# Reshaping a minibinder for PTS galactitol transporter subunit IIC

Our target is PTS galactitol transporter subunit IIC from Lacrimispora, possibly a single domain of it.

Target sequence: MKKFEYIITKPAGIHARPAGMLVKEVSVYESSITIEKNGQTADGKRLMALMSLNVNCKEKVTFIMEGTDEDMVAIKLETFCKENL

Starting binder, our first template: SRRRRQERQLEEYVRLLKRSVRDDPEGADDDADAAPDLVDDLKAEGFPPDLIRRAVREWAAEIERYGGDTSLMSEARLDELLR

Predicted starting complex, target first:
Amino acid sequence: MKKFEYIITKPAGIHARPAGMLVKEVSVYESSITIEKNGQTADGKRLMALMSLNVNCKEKVTFIMEGTDEDMVAIKLETFCKENL
Amino acid sequence: SRRRRQERQLEEYVRLLKRSVRDDPEGADDDADAAPDLVDDLKAEGFPPDLIRRAVREWAAEIERYGGDTSLMSEARLDELLR
Repeated sequence: MKKFEYIITKPAGIHARPAGMLVKEVSVYESSITIEKNGQTADGKRLMALMSLNVNCKEKVTFIMEGTDEDMVAIKLETFCKENL
Repeated sequence: SRRRRQERQLEEYVRLLKRSVRDDPEGADDDADAAPDLVDDLKAEGFPPDLIRRAVREWAAEIERYGGDTSLMSEARLDELLR
């Protein structure tokens, strides 16, 4: 299991476009990916679960990865966050 | 009933989708790119096709209100995604 935290810099937060991009990114990985905000969790492969977290700019989220490729996925998702969130 | 629960959940989802458009109106075209992801998500949750079409239509109307291109959300595209 791998975890990292990220503070959102996107002014509109995790809205439909970045949420859709995240779902597409996560869908190619074997690991299960969970996004958590203040104890609320969302499956990273489910668009409406991600949007229901209601993540705004400057909010901290935790990415939780578990699977055989979790180490590589953690690196890829940190890069994704810096480029898109 | 199951149908009424789905309708209430759909209303909440549509509210989130419309908020996404309103919070970044200059990116409204880009929100339309997520339409296939929405359809896939709602199919996986067991929504019937008529409710999925309703959600996409309501979202598309909001995108159009802010000048966005909804060609990815046309009835022909929905027919393909719901096949």

Every structure and every effect on binding here is predicted by computer, not measured.

## L16A

We begin with binder Leu16, on helix 1, which rests against the target's Met48 and Ser52. The model suggests that L16A leaves affinity for the target far lower than before. The variant cannot be placed on the target with any confidence. Alanine is probably too short to fill the space beside the methionine.

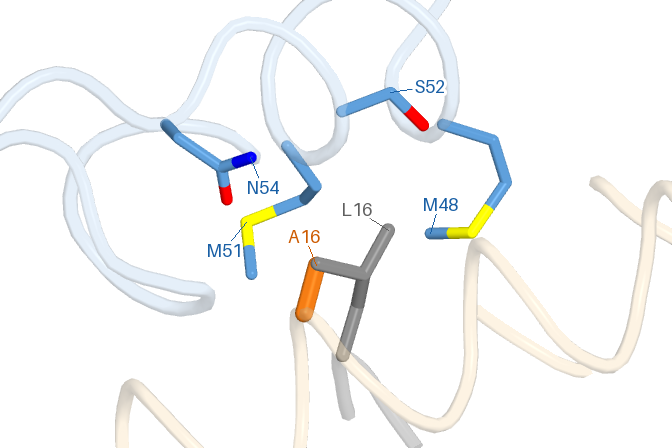
L16A beside Met48, Met51, Ser52 and Asn54, with the old side chain gray, the new one orange and target residues blue. Only one of the repeated predictions is pictured each time, with dashes for its possible hydrogen bonds; a bond that most other predictions lack is treated as absent in the text.

## D30E/D33T/D41L

On helix 2, Asp30 and Asp33 form salt bridges with target Arg17. Asp41 pairs with target Arg46 and hydrogen-bonds to the backbone of Leu47 and Met48. When introduced into this binder, D30E/D33T/D41L is predicted to impair binding.

Glu30 keeps its bridge, Thr33 only grazes the arginine, and Leu41 lies against target Gly20, Val23, Lys24 and Leu47. The binder shifts, and its Leu16 and Leu17 leave Met48. Lost polar anchoring may be responsible, though we cannot single out one replacement.

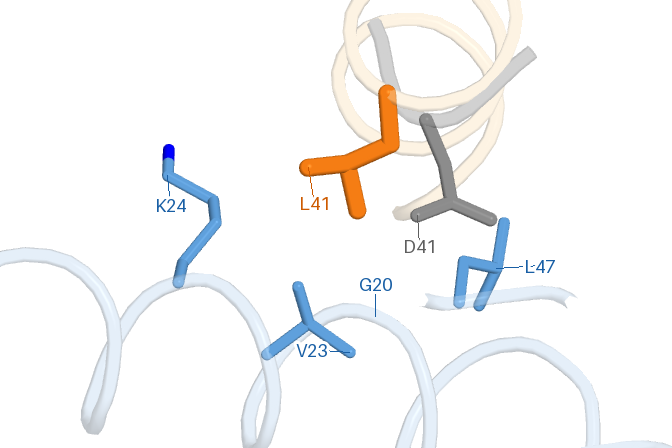
D41L near target Gly20, Val23, Lys24 and Leu47, with the old binder laid onto the new pose.

## Y13K/A34G/D41N

Binder Tyr13 leans on target Met48, Ala34 brushes target Ala16, Gly20 and Leu47, and Asp41 holds the stretch from Arg46 to Met48. With Y13K/A34G/D41N, the predicted affinity falls sharply.

No reliable complex emerges. Asparagine lacks the charge for a salt bridge, glycine tends to loosen helices, and lysine puts a charge beside methionine, so any of them could contribute.

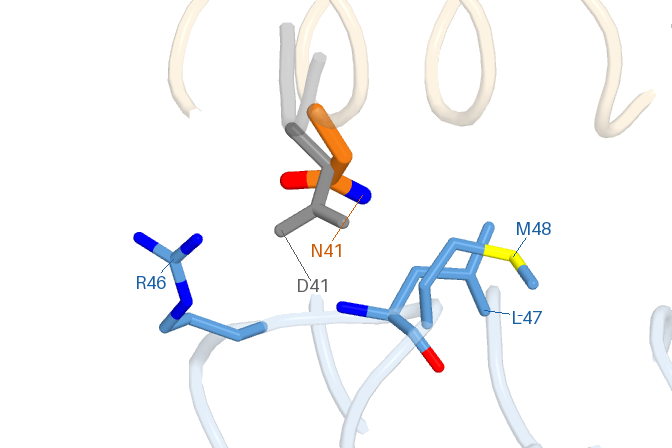
D41N beside target Arg46, Leu47 and Met48.

## R19F/E45W/W59I

Binder Arg19 hydrogen-bonds to target Asn54, Glu45 pairs with target Arg46, and Trp59, on helix 3, just reaches target Ala16. Following R19F/E45W/W59I, this binder is expected to bind much more weakly.

Its position becomes uncertain. The aromatic rings cannot reproduce those polar links, and removing Trp59 might also disturb the binder's own core.

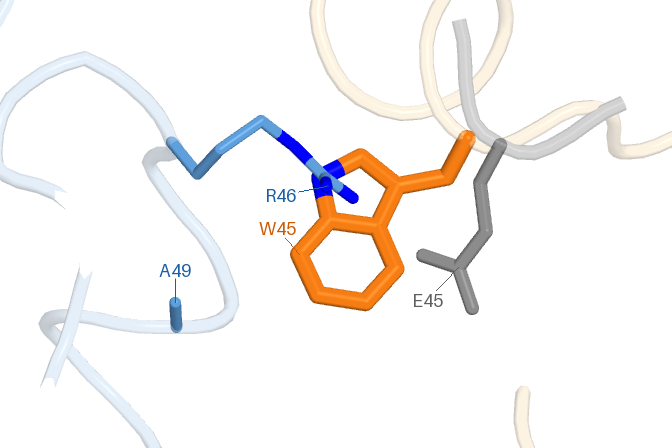
E45W near target Arg46 and Ala49, with the variant laid onto the template's pose.

## L16D

We return to binder Leu16 and its contact with target Met48 and Ser52. The model suggests that L16D leaves affinity well below the template's.

Again there is no dependable placement, and burying a carboxylate against methionine is likely to be costly. Taken with alanine, this suggests the position needs both bulk and nonpolar character.

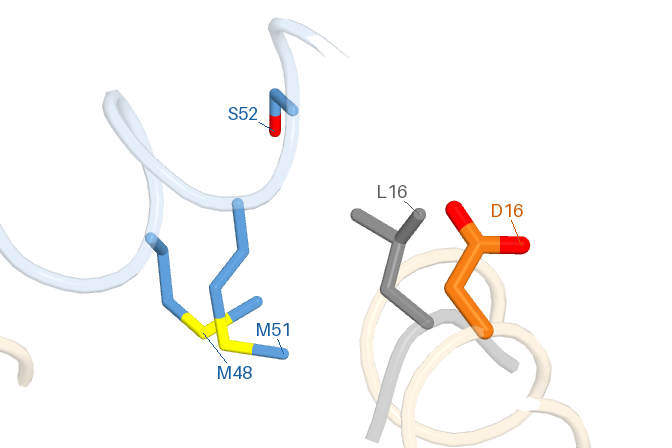
L16D near target Met48, Met51 and Ser52, with the variant laid onto the template's pose.

## L38K

Leu38, on helix 2, sits against the target's Leu47 and Met48. In this binder, L38K is predicted to impair binding severely.

The model finds no convincing arrangement of the pair. Lysine's charged tip presumably suits this greasy patch poorly, since it would shed water without gaining a partner.

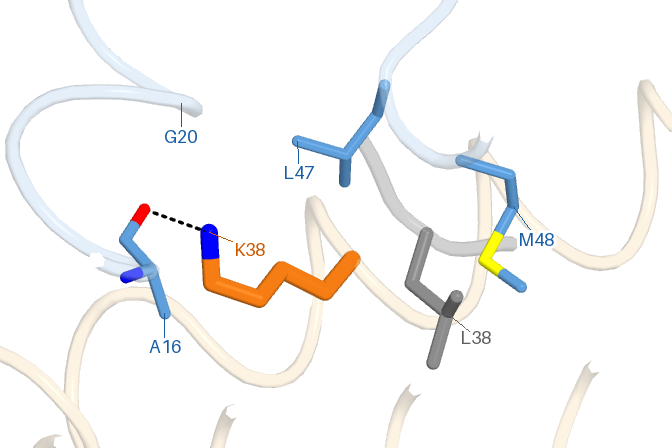
L38K among target Ala16, Gly20, Leu47 and Met48.

## S20L

Ser20, on helix 1, hydrogen-bonds to the backbone of target Ala16. With S20L, the computed affinity drops steeply.

The variant has no well-defined binding position. Leucine cannot supply the hydroxyl's hydrogen bond, and it may be too large for a spot so close to the target's main chain.

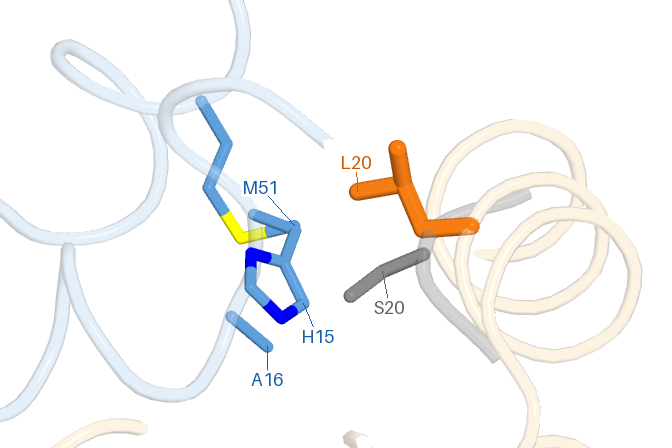
S20L near target His15, Ala16 and Met51, with the variant laid onto the template's pose.

## D31E

Asp31, on helix 2, hydrogen-bonds to the backbone of target Arg17. Following D31E, the binder is predicted to bind more strongly, and this variant becomes the template.

Yet Glu31 only skims target His15, Ala16 and Arg17, so the contacts do not explain the gain. One possibility is that glutamate keeps the charge while suiting a helix better.

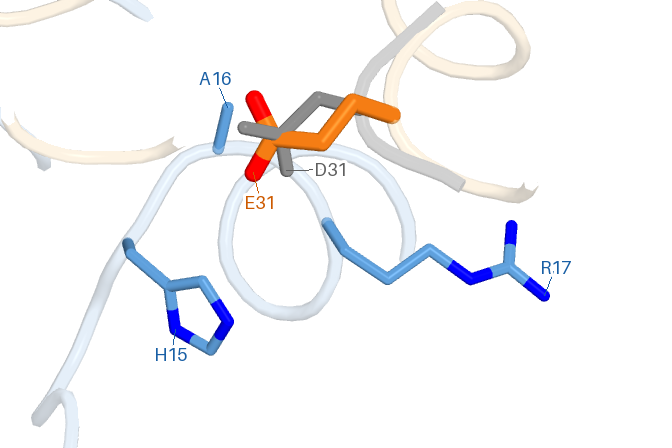
D31E beside target His15, Ala16 and Arg17.

## D41S

In the new template, Asp41 bridges to target Arg46 and hydrogen-bonds to the backbone of Met48. The model suggests that D41S leaves affinity much lower than before.

Ser41 hardly reaches Leu47 and Met48. Binder Glu31 gains a hydrogen bond to target His15, but binder Leu16 and Leu17 come off Met48, and Asp37 off Leu47. With Asp41 changed alone, we can infer that its carboxylate helps seat both helices.

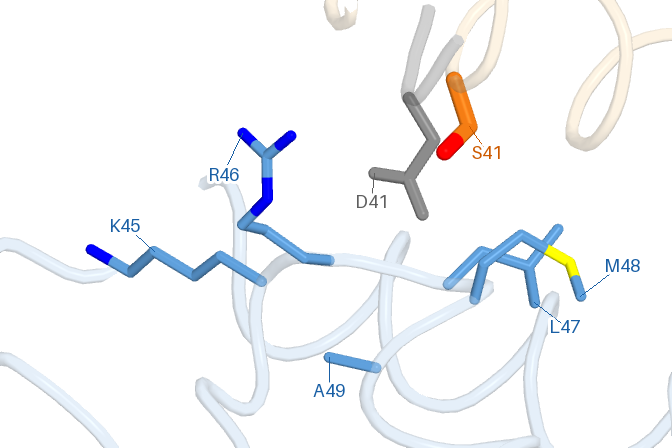
D41S beside the target segment from Lys45 to Ala49.

## R19Y/D41E/E45K

Binder Arg19 hydrogen-bonds to target Asn54 and Asn56, while Asp41 and Glu45 both pair with target Arg46. Once introduced, R19Y/D41E/E45K is expected to weaken binding greatly.

No trustworthy complex results. The new lysine could repel Arg46, Glu41 may overshoot the backbone site, and tyrosine may miss the asparagines. We cannot separate these effects.

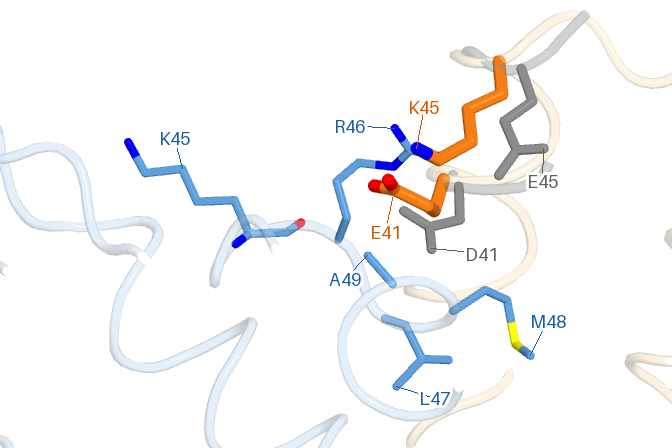
D41E and E45K near target Lys45 to Ala49, with the variant laid onto the template's pose.

## D30W/D37V/E45D

Binder Asp30 lies against target Arg17, Asp37 pairs with target Lys24 and touches Leu47, and Glu45 pairs with target Arg46. With D30W/D37V/E45D, the predicted affinity rises, and we carry all three forward.

Trp30 rests on Arg17, and Asp45 keeps the bridge to Arg46. Val37 trades its predecessor's salt bridge for contact with target Val23, Lys24 and Leu47, while binder Ser20 settles against target Ala16. A better nonpolar fit at 37 is plausible, but the credit belongs to the set.

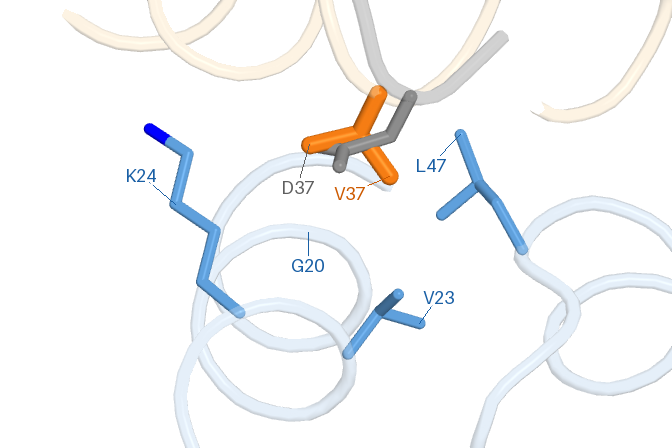
D37V among target Gly20, Val23, Lys24 and Leu47.

## Y13F/R19Q/L38W

Binder Tyr13 touches target Met48, Arg19 hydrogen-bonds to target Asn54, and Leu38 spans target Leu47 and Met48. Following Y13F/R19Q/L38W, the modelled binding is far weaker.

Phe13 reaches both Met48 and Met51, but Gln19 finds no lasting partner and Trp38 retains only Leu47. Binder Leu16 loses Met48, and Val37 loses target Val23. New contacts from binder Asp24 and Trp30 do not compensate, perhaps because the bulky ring at 38 disrupts the central fit.

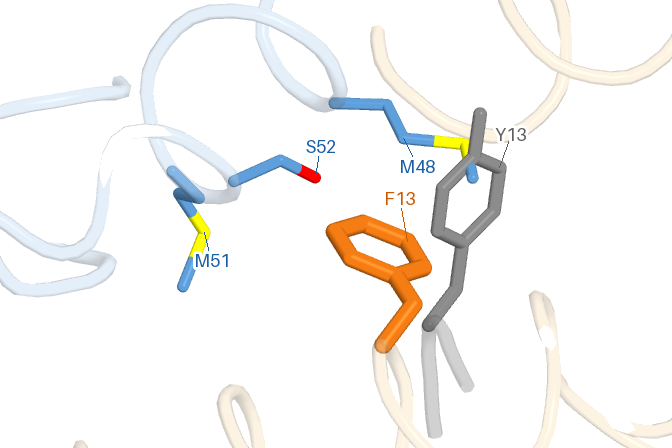
Y13F beside target Met48, Met51 and Ser52.

## L38V

Now binder Leu38, against target Leu47 and Met48, changes alone. The model suggests that L38V leaves affinity far below the template's.

Val38 touches only Leu47. Binder Ala34 moves against target Ala16, but Leu16 loses Met48 and the backbone of Asp33 loses its hydrogen bond to target Lys24. Being nonpolar is apparently not enough here, and leucine's reach and shape seem to matter too.

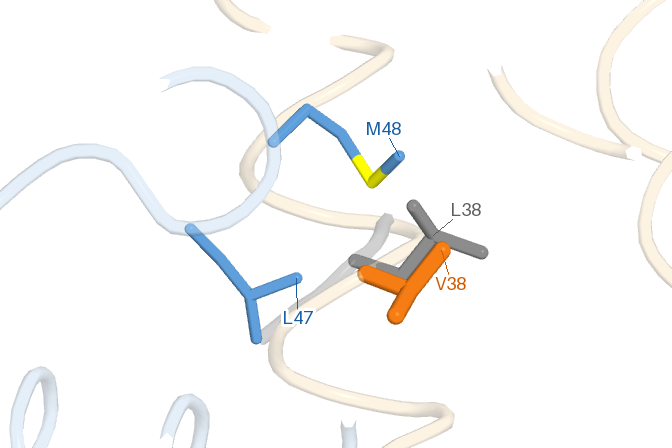
L38V beside target Leu47 and Met48.

## Y13F/S20A/D41F

Binder Tyr13 contacts target Met48, Ser20 bonds to the backbone of target Ala16, and Asp41 grips target Arg46, Leu47 and Met48. In this binder, Y13F/S20A/D41F is predicted to impair binding heavily.

The model cannot settle on a placement. Both backbone-binding side chains are gone at once, a likely cause, although Phe13 is not tested separately.

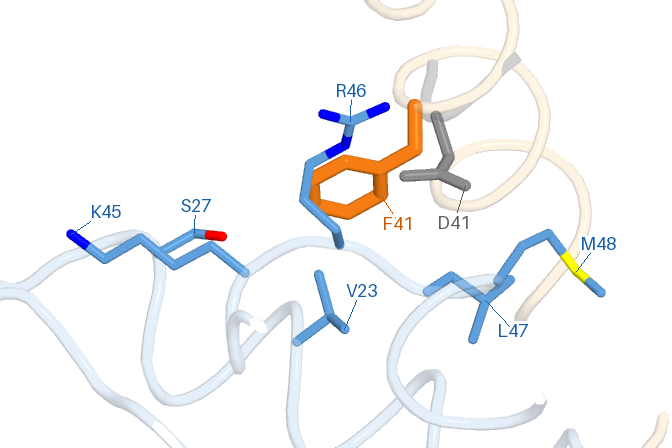
D41F near target Val23, Ser27 and Lys45 to Met48, with the variant laid onto the template's pose.

## D23L/E31A/L38V

Binder Asp23, on helix 1, grazes target Ala12. Glu31 skims target His15, Ala16 and Arg17, and Leu38 covers target Leu47 and Met48. With D23L/E31A/L38V, the expected affinity falls a long way.

Leu23 gains contact with Ala12 and His15, Ala31 has no stable partner, and Val38 this time keeps only Met48. Valine again fails to span the patch, and its result alone suggests it could account for the loss.

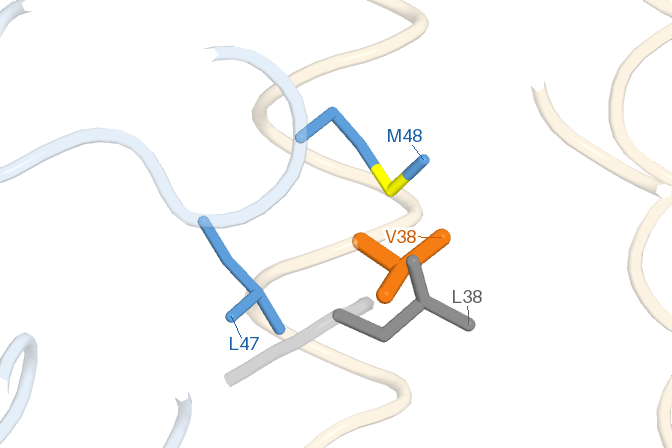
L38V next to target Leu47 and Met48.

## E12R/W30D/E31Y

Binder Glu12 has no persistent contact with the target, Trp30 rests on target Arg17, and Glu31 lightly meets target His15, Ala16 and Arg17. Following E12R/W30D/E31Y, the binder is predicted to bind more weakly.

Arg12 stays unengaged, Asp30 forms a salt bridge with Arg17, and Tyr31 lies against all of Glu31's former neighbors. Those added contacts do not explain the decline. Losing negative charge at 12 and 31 might matter opposite this arginine-bearing surface.

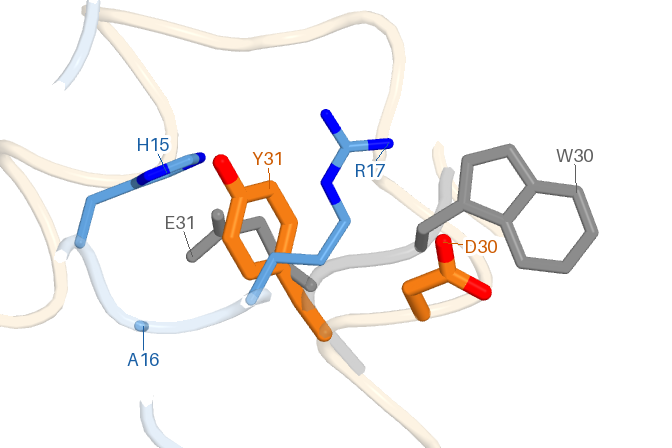
E31Y and W30D beside target His15, Ala16 and Arg17.

## Y13N/W30D/A34S

Binder Tyr13 rests on target Met48 and Trp30 on target Arg17, while Ala34 brushes target Ala16, Gly20 and Leu47. The model suggests that Y13N/W30D/A34S leaves affinity higher than before, so this becomes our template.

Asn13 and Asp30 keep their predecessors' partners, and Ser34 adds a hydrogen bond to the backbone of Ala16. Binder Glu31 now bonds to the backbone of Arg17, and Asp33 forms a salt bridge with its side chain. This richer polar network may explain the gain, though no replacement is isolated.

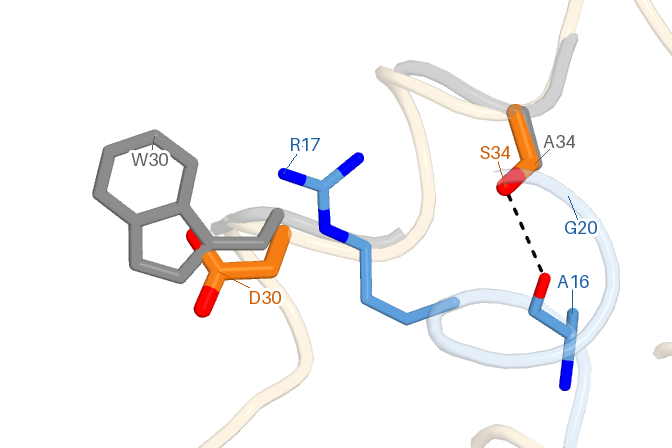
A34S and W30D beside target Ala16, Arg17 and Gly20.

## R19K/S20G/D41S

Binder Arg19 now only grazes target Asn54 and Asn56. Ser20 bonds to the backbone of target Ala16, and Asp41 holds target Arg46 through Met48. When introduced here, R19K/S20G/D41S is predicted to reduce binding drastically.

Lys19 hydrogen-bonds to Asn56, but Gly20 scarcely meets target Ala12 and His15, and Ser41 keeps only Leu47. Binder Leu16 and Leu17 leave Met48, as with D41S alone, so losing that anchor is probably at least part of the reason.

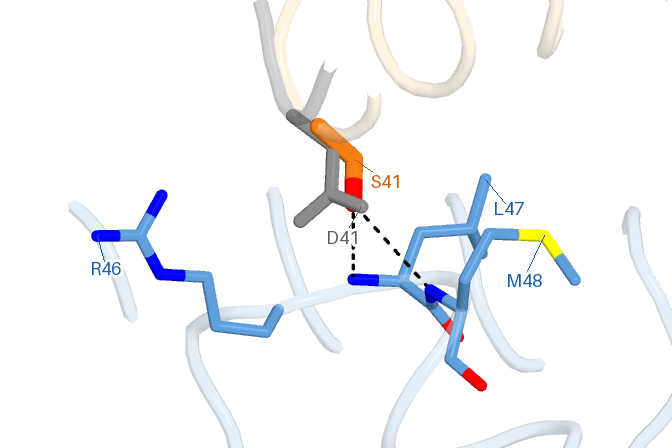
D41S next to target Arg46, Leu47 and Met48.

## What this target wants from a binder

The best design combines Y13N/D31E/A34S/D37V/E45D, with position 30 back at aspartate. Its modelled interface is confident, and its predicted binding is far better than that of the starting binder.

Final sequence: SRRRRQERQLEENVRLLKRSVRDDPEGADDEADSAPVLVDDLKADGFPPDLIRRAVREWAAEIERYGGDTSLMSEARLDELLR

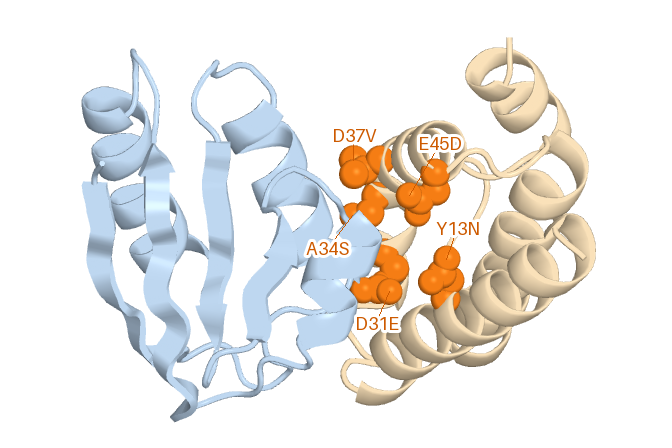
The whole final complex, with the target pale blue, the binder pale orange and side chains that differ from the start as orange spheres.

The predictions favor a nonpolar center, with binder Leu16, Leu17 and Leu38 covering the target's Leu47, Met48 and Met51. Leucine outperforms every alternative tried at 16 and 38. Valine at 37 extends this surface toward target Val23, and position 13 need not be aromatic.

Around that center, they favor short polar side chains that reach the target's backbone. Binder Asp41 bonds to the main chain of Leu47 and Met48 and, with Asp45, pairs with target Arg46. Binder Ser20 and Ser34 bond to the main chain of target Ala16. Acidic residues at 30, 31 and 33 surround target Arg17, and binder Asp24 bonds to target His15. The support for Asn13, Ser34, Val37 and Asp45 comes only from combined replacements.

The predictions argue against shrinking or charging Leu16 and Leu38, and against giving up Ser20's hydroxyl or Asp41's carboxylate. In these models, new contacts at the edge do not make up for loosening the hold on target Met48.